Mutations in a minibinder against archaeal RNA polymerase subunit Rpo6

The binder covered a largely helical face of Rpo6, a subunit of the archaeal DNA-directed RNA polymerase, together with the edge of an adjoining strand. Small and nonpolar side chains formed the middle of this surface, with several arginines alongside. All structures and binding outcomes described here were computed, with no affinity measurements behind them.

Target sequence: MSEAEKRFEVKIGPPWLTRFERARIIGARALQLSLGAPPLIDTSRLHPRIREDPVLVARVELAEGVLPITVLRYTRRGEYQAIPLQVLLEGMKRVEKYWTRLFLDELPAAYAK

Starting binder, 66 residues: MYISSGEDLRDLAKQIMKSNMSPKSKKTILKIFIEGAKEDPSDDPEERKESKEEFKEELERVLKEE

Computed backbone of the complex, before any changes:
């Protein structure tokens, strides 16, 4: 995480990635992957069932923090803040419940041994 | 890429359902979208209310067929 990201202050919304934002990121990335976009992780190490499913690959990419995404949040009054994804992922780690749900599904079994 | 917290999952779900993803992949992402929609803070409640109901009905139909 860059030095600027370490000092970033979230001013709109919670300091973690919401379920809505997570769903949008996973869906958009899965669509890109299904259309032929190259993965940003080494898929040769993934379990075959994970490697063949662009949704599950996208979930791994999100969990690995490799997606170069900026989240835009705004209020009804037109106030807005662009937040680097990595800042929100670090916030998720501080809220164990959301981190557990993000990584307990199939992620621990994502990698073939 | 920029992701807005006010964006609707409806248009993305439509694109996914029209895609060449396998039925299994579509089912997986639709379950994630249902959970995301439960936490959707809407800036336009009337529009999102109708969209959420249509979206929910489509997802439930897909899940029931499996």
């Amino acid at each position: 995480m860059s030095e600027a990201e370490k000092r970033f202050e979230v001013k709109i919304g919670p300091p973690w990635l919401t379920r809505f934002e997570r769903a949008r990121i996973i869906g958009a990335r899965a669509l890109q992957l299904s259309l032929g976009a190259p993965p940003l992780i080494d898929t040769s190490r993934l379990h075959p069932r994970i490697r063949e499913d662009p949704v599950l690959v996208a979930r791994v990419e999100l969990a690995e923090g490799v997606l170069p995404i900026t989240v835009l949040r705004y209020t009804r009054r037109g106030e807005y803040q662009a937040i680097p994804l990595q800042v929100l992922l670090e916030g998720m780690k501080r809220v164990e419940k959301y981190w557990t749900r993000l990584f307990l599904d199939e992620l621990p079994a994502a990698y073939a041994k | 890429m920029y992701i807005s917290s006010g964006e609707d999952l409806r248009d993305l779900a439509k694109q996914i359902m029209k895609s060449n993803m396998s039925p299994k992949s579509k089912k997986t992402i639709l379950k994630i979208f249902i959970e995301g929609a439960k936490e959707d803070p809407s800036d336009d409640p009337e529009e999102r209310k109708e969209s959420k109901e249509e979206f929910k009905e489509e997802l439930e139909r897909v899940l029931k067929e499996e």

At the start, the binder's N-terminal strand paired with target Thr70 and Leu72. Binder Leu12, Ile16, Ile29, Ile32 and Phe33 covered the target helix around Ala23 and Gly27, while binder Glu7 formed a salt bridge with target Arg24, and binder Glu35 and Glu39 with target Arg19. Each step was made on, and compared with, the best design so far, and only improvements were carried forward. Residues below are the binder's unless marked as the target's.

Step 1, Asp43Asn, left predicted binding essentially unchanged. The aspartate had rested against target Arg76 and hydrogen-bonded to it through the backbone. The neutral asparagine only grazed it, suggesting that this contact contributed little.

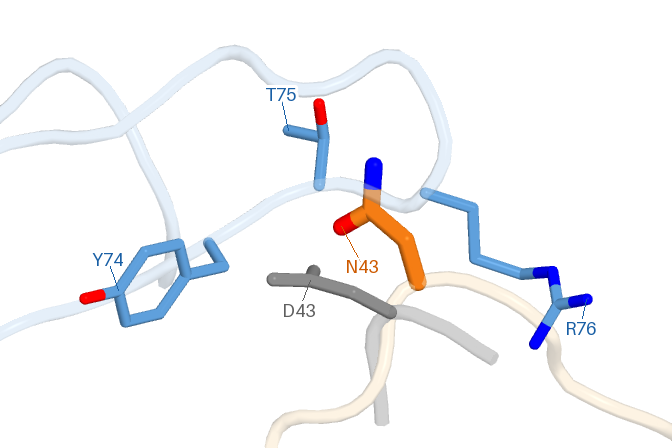
Asp43Asn near target Tyr74, Thr75 and Arg76, with the old side chain gray, the new one orange and target residues blue. Throughout, dashed lines are the polar contacts of just the one model drawn; only those that persist from model to model count as bonds in the text.

Step 2, Ser25Lys/Ile29Tyr/Glu39Trp/Asp43Glu, came out far behind in the prediction, with no reliable placement of the binder. Ser25 had hydrogen-bonded to target Asp53, Ile29 had fitted against target Ile26, Gly27 and Val55, and Glu39 had paired with target Arg19. Bulkier replacements could have disrupted any of these contacts.

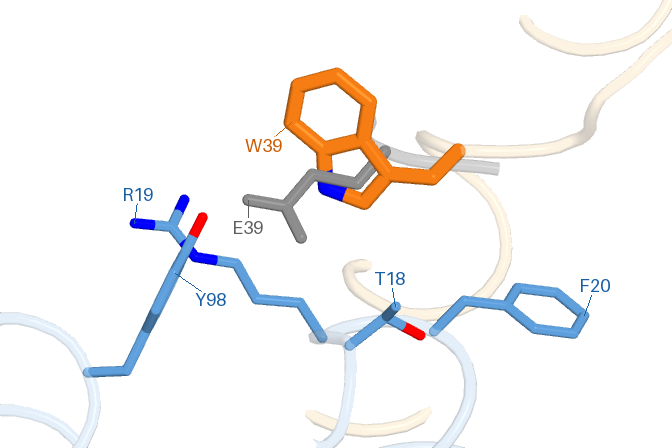
Glu39Trp, overlaid on the earlier pose, beside target Thr18, Arg19 and Phe20.

With Gly6Trp/Leu9Val/Glu35Gln/Gly36Glu in step 3, the modelled interface deteriorated sharply. Trp6 reached target Phe20 and Glu36 formed a salt bridge with target Arg22, but the binder shifted. Val9 kept only target Arg24 among the leucine's partners, Gln35 lost the salt bridge to target Arg19, and Glu39 loosened its hold there. The new contacts apparently could not replace the old.

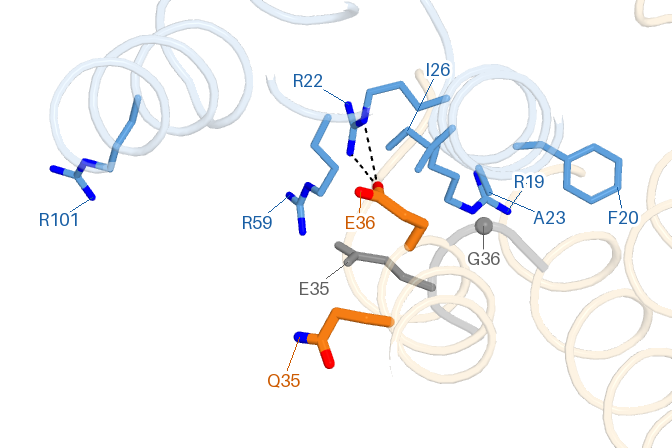
Glu35Gln/Gly36Glu with target Arg19, Phe20, Arg22 and Ala23.

Gly36Leu, in step 4, was predicted to be severely damaging, and no dependable complex emerged. Gly36, in the second helix, had lightly touched target Arg19, Phe20 and Ala23. Its lack of a side chain probably let the binder and target helices approach closely.

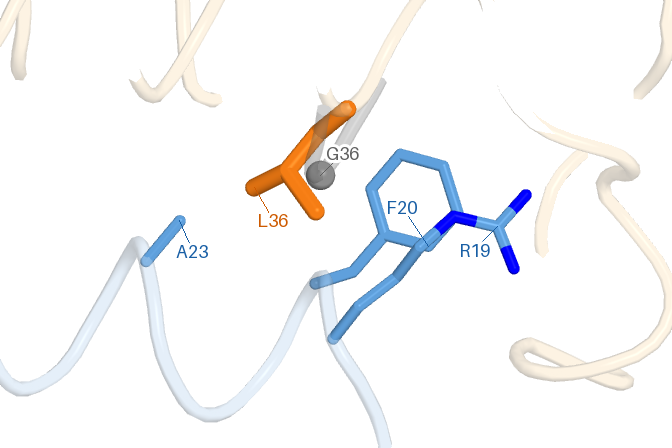
Gly36Leu facing target Arg19, Phe20 and Ala23.

Step 5, Pro23Leu, came out ahead in the prediction and was kept. Neither residue made steady contact with the target. Elsewhere, Ile32 gained contact with target Arg59, and Ile3 lost a backbone hydrogen bond to target Thr70. Replacing proline may have adjusted the start of the second helix, but the contacts did not clearly explain the gain.

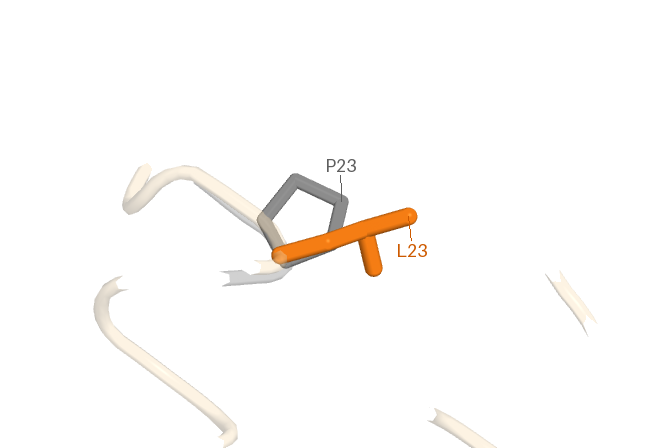
Pro23Leu, with no target residue near enough to draw.

After Asp40Ser/Pro41Arg in step 6, the design was predicted to bind worse. Both original loop residues had lain against target Phe20, whereas neither replacement held a steady contact, and the binder moved. Proline's rigid ring may have both shaped the loop and provided a surface for the aromatic side chain.

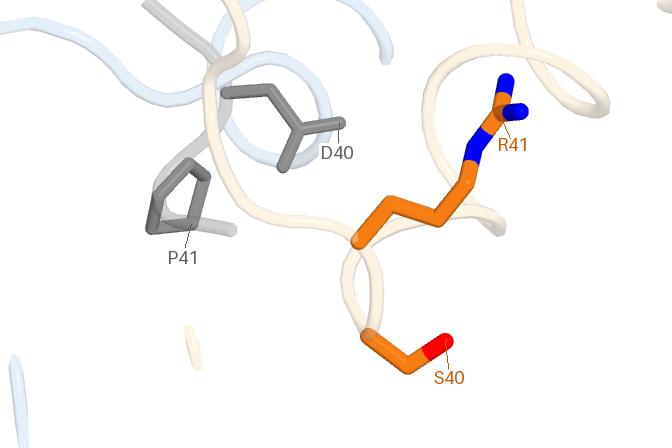
Asp40Ser/Pro41Arg, with no target residue within drawing range.

In step 7, Ser19Met greatly reduced predicted binding, leaving the binder's position uncertain. The serine had only brushed target Leu31. A long, nonpolar side chain may have crowded this spot or disturbed the loop after the first helix.

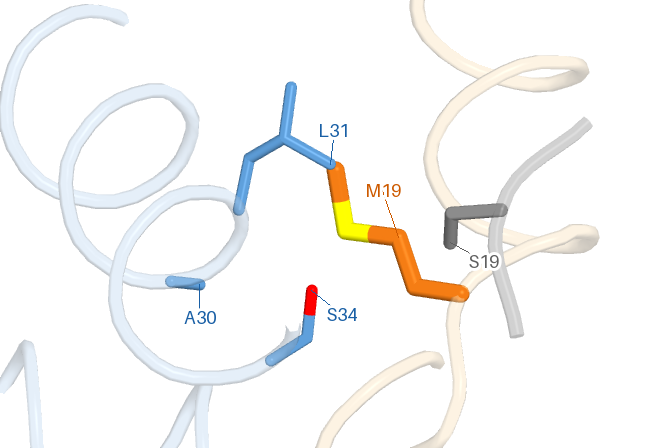
Ser19Met, overlaid on the earlier pose, near target Ala30, Leu31 and Ser34.

Tyr2Val, in step 8, was predicted to be tolerated, with no gain to carry forward. Tyr2 had no steady contact in the best design so far, while valine touched target Leu72. Valine suits strands, and pairing through the backbone probably made few demands on this side chain.

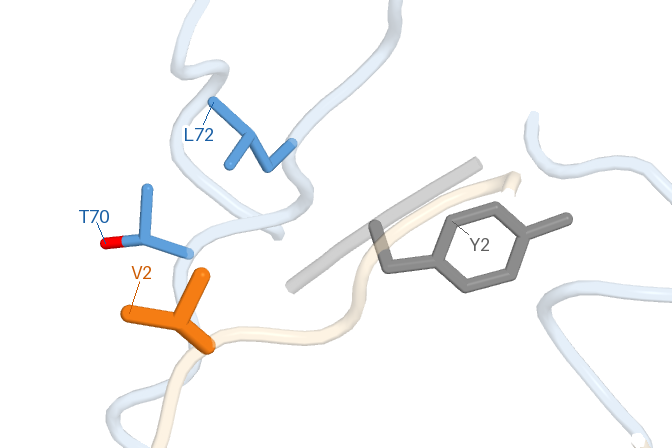
Tyr2Val beside target Thr70 and Leu72.

Step 9, Tyr2Gln/Gly36Tyr, was predicted to bind far worse. Gln2 touched target Leu72, and Tyr36 lay against target Arg19, Phe20 and Ala23. However, the binder shifted, separating Leu9 from target Ala23 and Asp40 from target Phe20, and breaking the hydrogen bond from Glu39 to the target Arg19 backbone. As in step 4, bulk at position 36 was the likely cause.

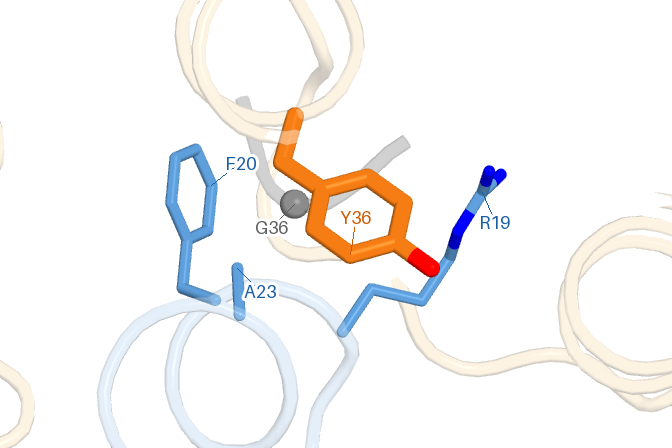
Gly36Tyr with target Arg19, Phe20 and Ala23.

Leu9Ile/Met21Tyr/Ser25Lys/Gly36Trp, in step 10, fell far behind in the prediction and gave no trustworthy pose. Met21 had covered target Ala30, Leu31 and Ser34, and Ser25 had bonded to target Asp53. Tryptophan at the tight position 36 might have sufficed for the loss, although its effect was not isolated.

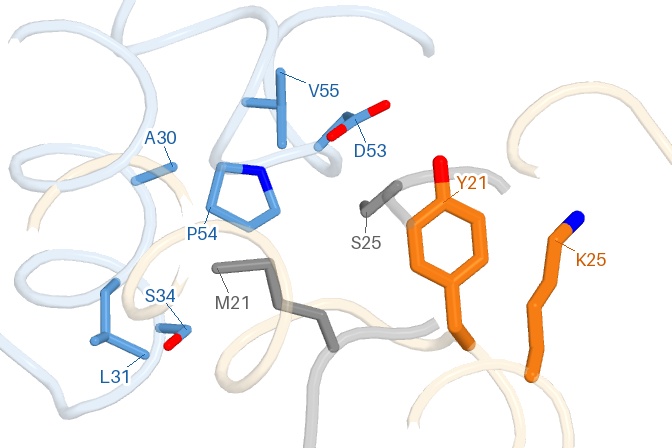
Met21Tyr/Ser25Lys, overlaid on the earlier pose, near target Leu31, Ser34 and Asp53.

In step 11, Tyr2Val/Phe33Leu made the modelled interface deteriorate severely. Phe33 had spanned target Ala23 and Gly27, but leucine reached only the alanine. The binder shifted, and Glu39 lost its salt bridge to target Arg19. Because Tyr2Val alone had been tolerated, Phe33Leu was the probable cause: a broad ring may better fill the shallow surface left by small target residues.

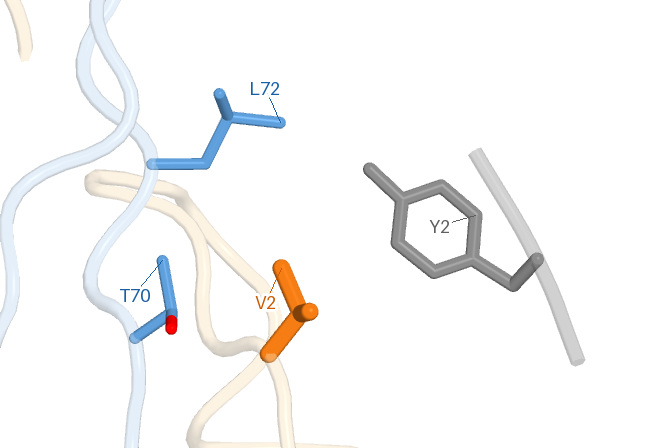
Tyr2Val next to target Thr70 and Leu72.

Step 12, Tyr2Ile/Asn20Thr/Met21His/Glu39Phe, was predicted to be highly damaging, and the binder could not be placed with confidence. Phenylalanine could not reproduce the charge pairing of Glu39 with target Arg19, and histidine was a more polar, less flexible partner than methionine for target Ala30 and Leu31. Either may have contributed.

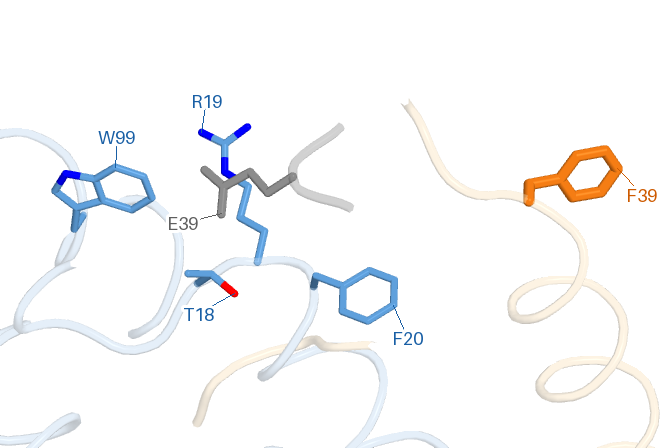
Glu39Phe, overlaid on the earlier pose, beside target Thr18, Arg19 and Phe20.

With Ser4Asp/Ser5Thr/Gly6Arg/Leu9Asn in step 13, predicted binding was improved, and all four mutations were retained. Positions 4 to 6 had lacked steady contacts in the best design so far. Now Asp4 and Arg6 hydrogen-bonded to target Tyr74, while Thr5 touched target Glu21 and bonded to the target Leu72 backbone. Asn9 gave up the leucine's contacts with target Phe20 and Ala23 but hydrogen-bonded to target Arg24, and Ile3 regained its pairing with target Thr70. This polar network plausibly secured the strand, though no single mutation could be credited.

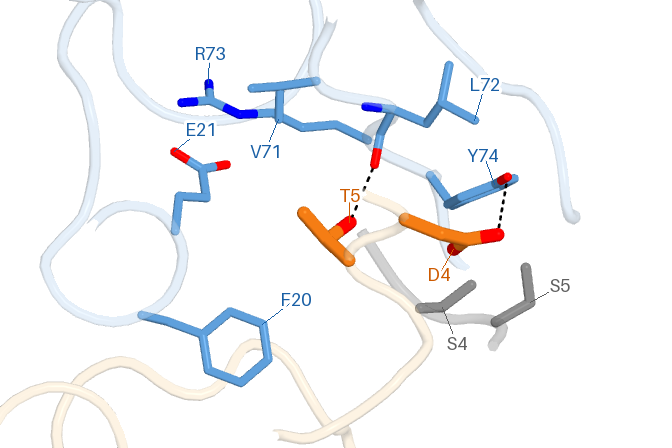
Ser4Asp/Ser5Thr with target Glu21, Leu72 and Tyr74.

Asp40Ser, in step 14, came out about level in the prediction and was not adopted. Serine lay against target Phe20 as aspartate had, so the charge seemed dispensable. This pointed to Pro41Arg as the trouble in step 6, although the surrounding design had since changed.

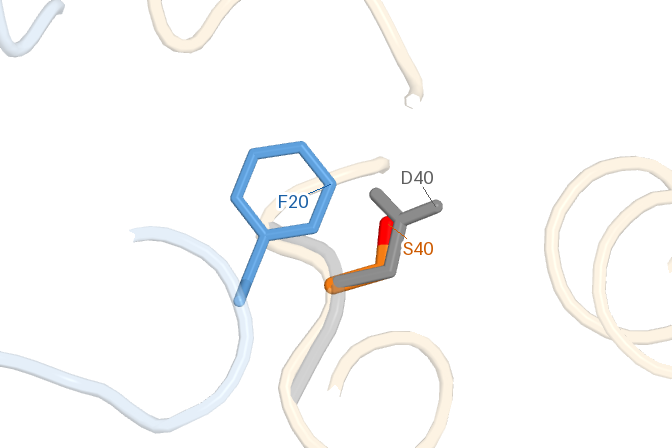
Asp40Ser beside target Phe20.

Step 15, Met21Val/Ser25Lys/Ile29Val/Gly36Glu, was predicted to bind much worse, with no credible docked arrangement. The valines shortened side chains that had reached target Leu31 and Pro54 (from Met21) and target Ile26 and Val55 (from Ile29). Bulk and charge also entered positions 25 and 36, so gaps and crowding were both possible.

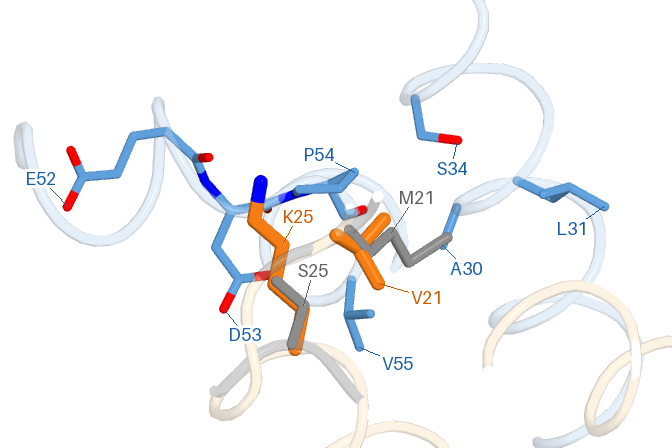
Met21Val/Ser25Lys, overlaid on the earlier pose, near target Leu31, Asp53 and Pro54.

Thr28Leu/Glu57Ala, in step 16, was predicted to be advantageous and was carried forward. Thr28 had touched target Val55, and the longer, nonpolar leucine also reached target Leu56. The backbones of Asp4 and Glu7 gained hydrogen bonds to target Arg24. Position 57 had no steady contact before or after, making wider hydrophobic coverage the likelier explanation, though the mutations were not tested separately.

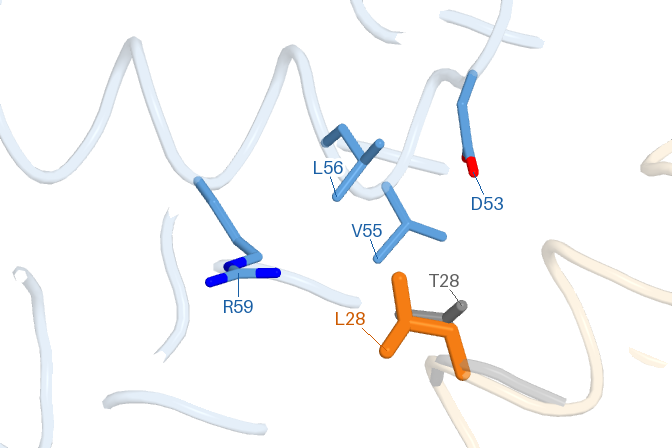
Thr28Leu with target Asp53, Val55, Leu56 and Arg59.

In step 17, Lys18Ala/Lys64Arg strongly reduced predicted binding. Neither position engaged the target steadily in either form, yet Glu39 lost its packing against target Arg19 and its hydrogen bond to that residue's backbone. The contacts did not reveal how the mutations produced this.

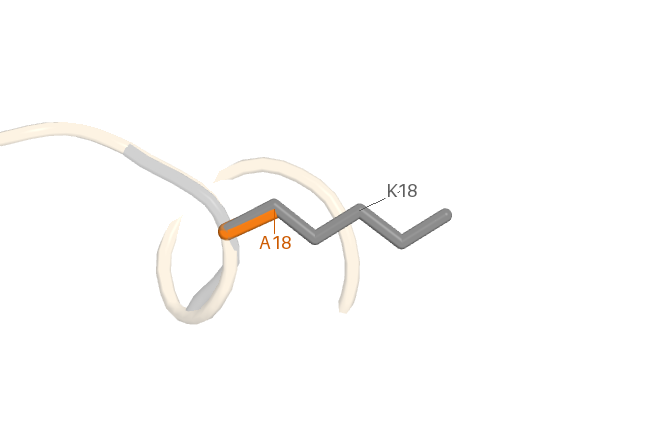
Lys18Ala, with no target residue close enough to show.

Step 18, Glu7Lys/Met21Leu, came out behind in the prediction. Lys7 kept a backbone hydrogen bond to target Arg24, but charge reversal removed the salt bridge. Branched Leu21 retained target Ser34 and Pro54 while losing target Ala30 and Leu31. Both losses may have mattered.

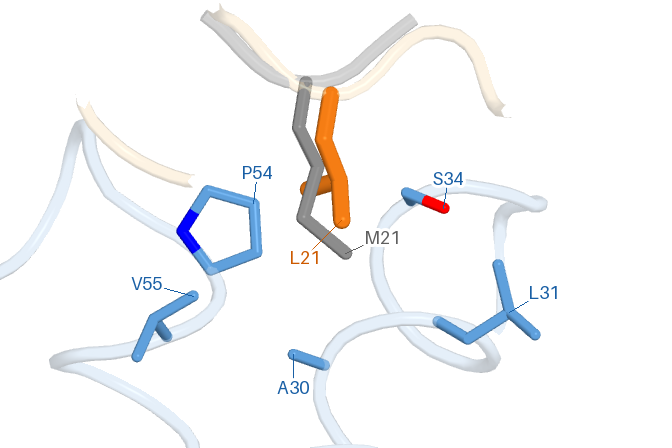
Met21Leu with target Ala30, Leu31, Ser34 and Pro54.

With Tyr2Phe/Ile16Glu/Ser19Thr/Glu39Arg in step 19, the modelled interface deteriorated drastically, and no reliable pose remained. Ile16 had covered target Gly27, where burying a glutamate would probably be costly. Arg39 replaced the acidic partner of target Arg19 with a like charge, another plausible cause.

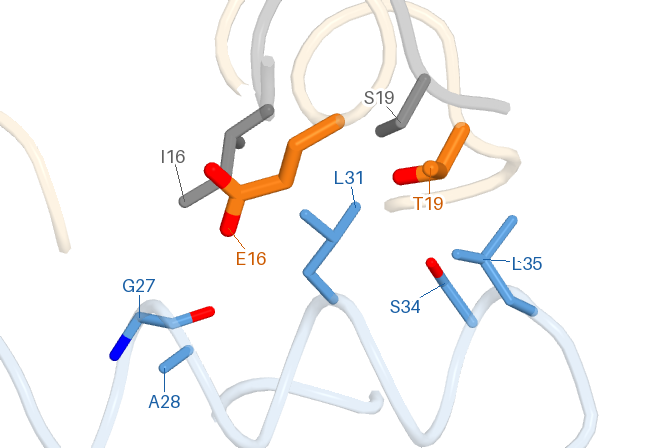
Ile16Glu/Ser19Thr, overlaid on the earlier pose, near target Gly27, Ala28 and Leu31.

The best design overall came from step 16 and carried Ser4Asp/Ser5Thr/Gly6Arg/Leu9Asn/Pro23Leu/Thr28Leu/Glu57Ala. It was predicted to bind far better than the starting design, with a confidently modelled interface.

Final binder: MYIDTREDNRDLAKQIMKSNMSLKSKKLILKIFIEGAKEDPSDDPEERKESKEEFKAELERVLKEE

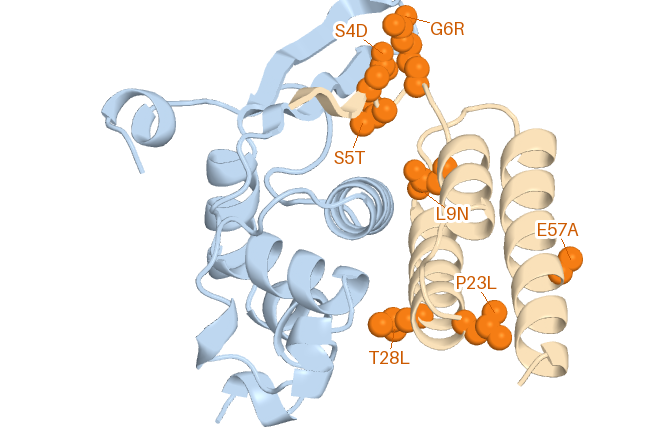
The final complex, with the target pale blue, the binder pale orange and side chains that differ from the start as orange spheres.

Overall, the predictions favored a close nonpolar fit over the target helix from Ala23 to Leu31, supplied by binder Leu12, Ile16, Met21, Ile29, Ile32 and aromatic Phe33, with Leu28 extending it to target Val55 and Leu56. They also favored a strand paired with target Thr70 and Leu72, supported by hydrogen-bonding side chains at positions 4, 5, 6 and 9, and acidic residues at position 7 for target Arg24 and at 35 and 39 for target Arg19. Leucine was preferred to proline at 23, while positions 2, 40 and 43 accepted the single substitutions tried. The clearest changes to avoid were replacing Gly36, putting a long side chain at 19 and shrinking Phe33. Replacing Met21, Ser25, Ile29, Glu39 or Pro41, or putting a charge at 16, also accompanied weaker predicted binding, although these changes were only examined in combinations.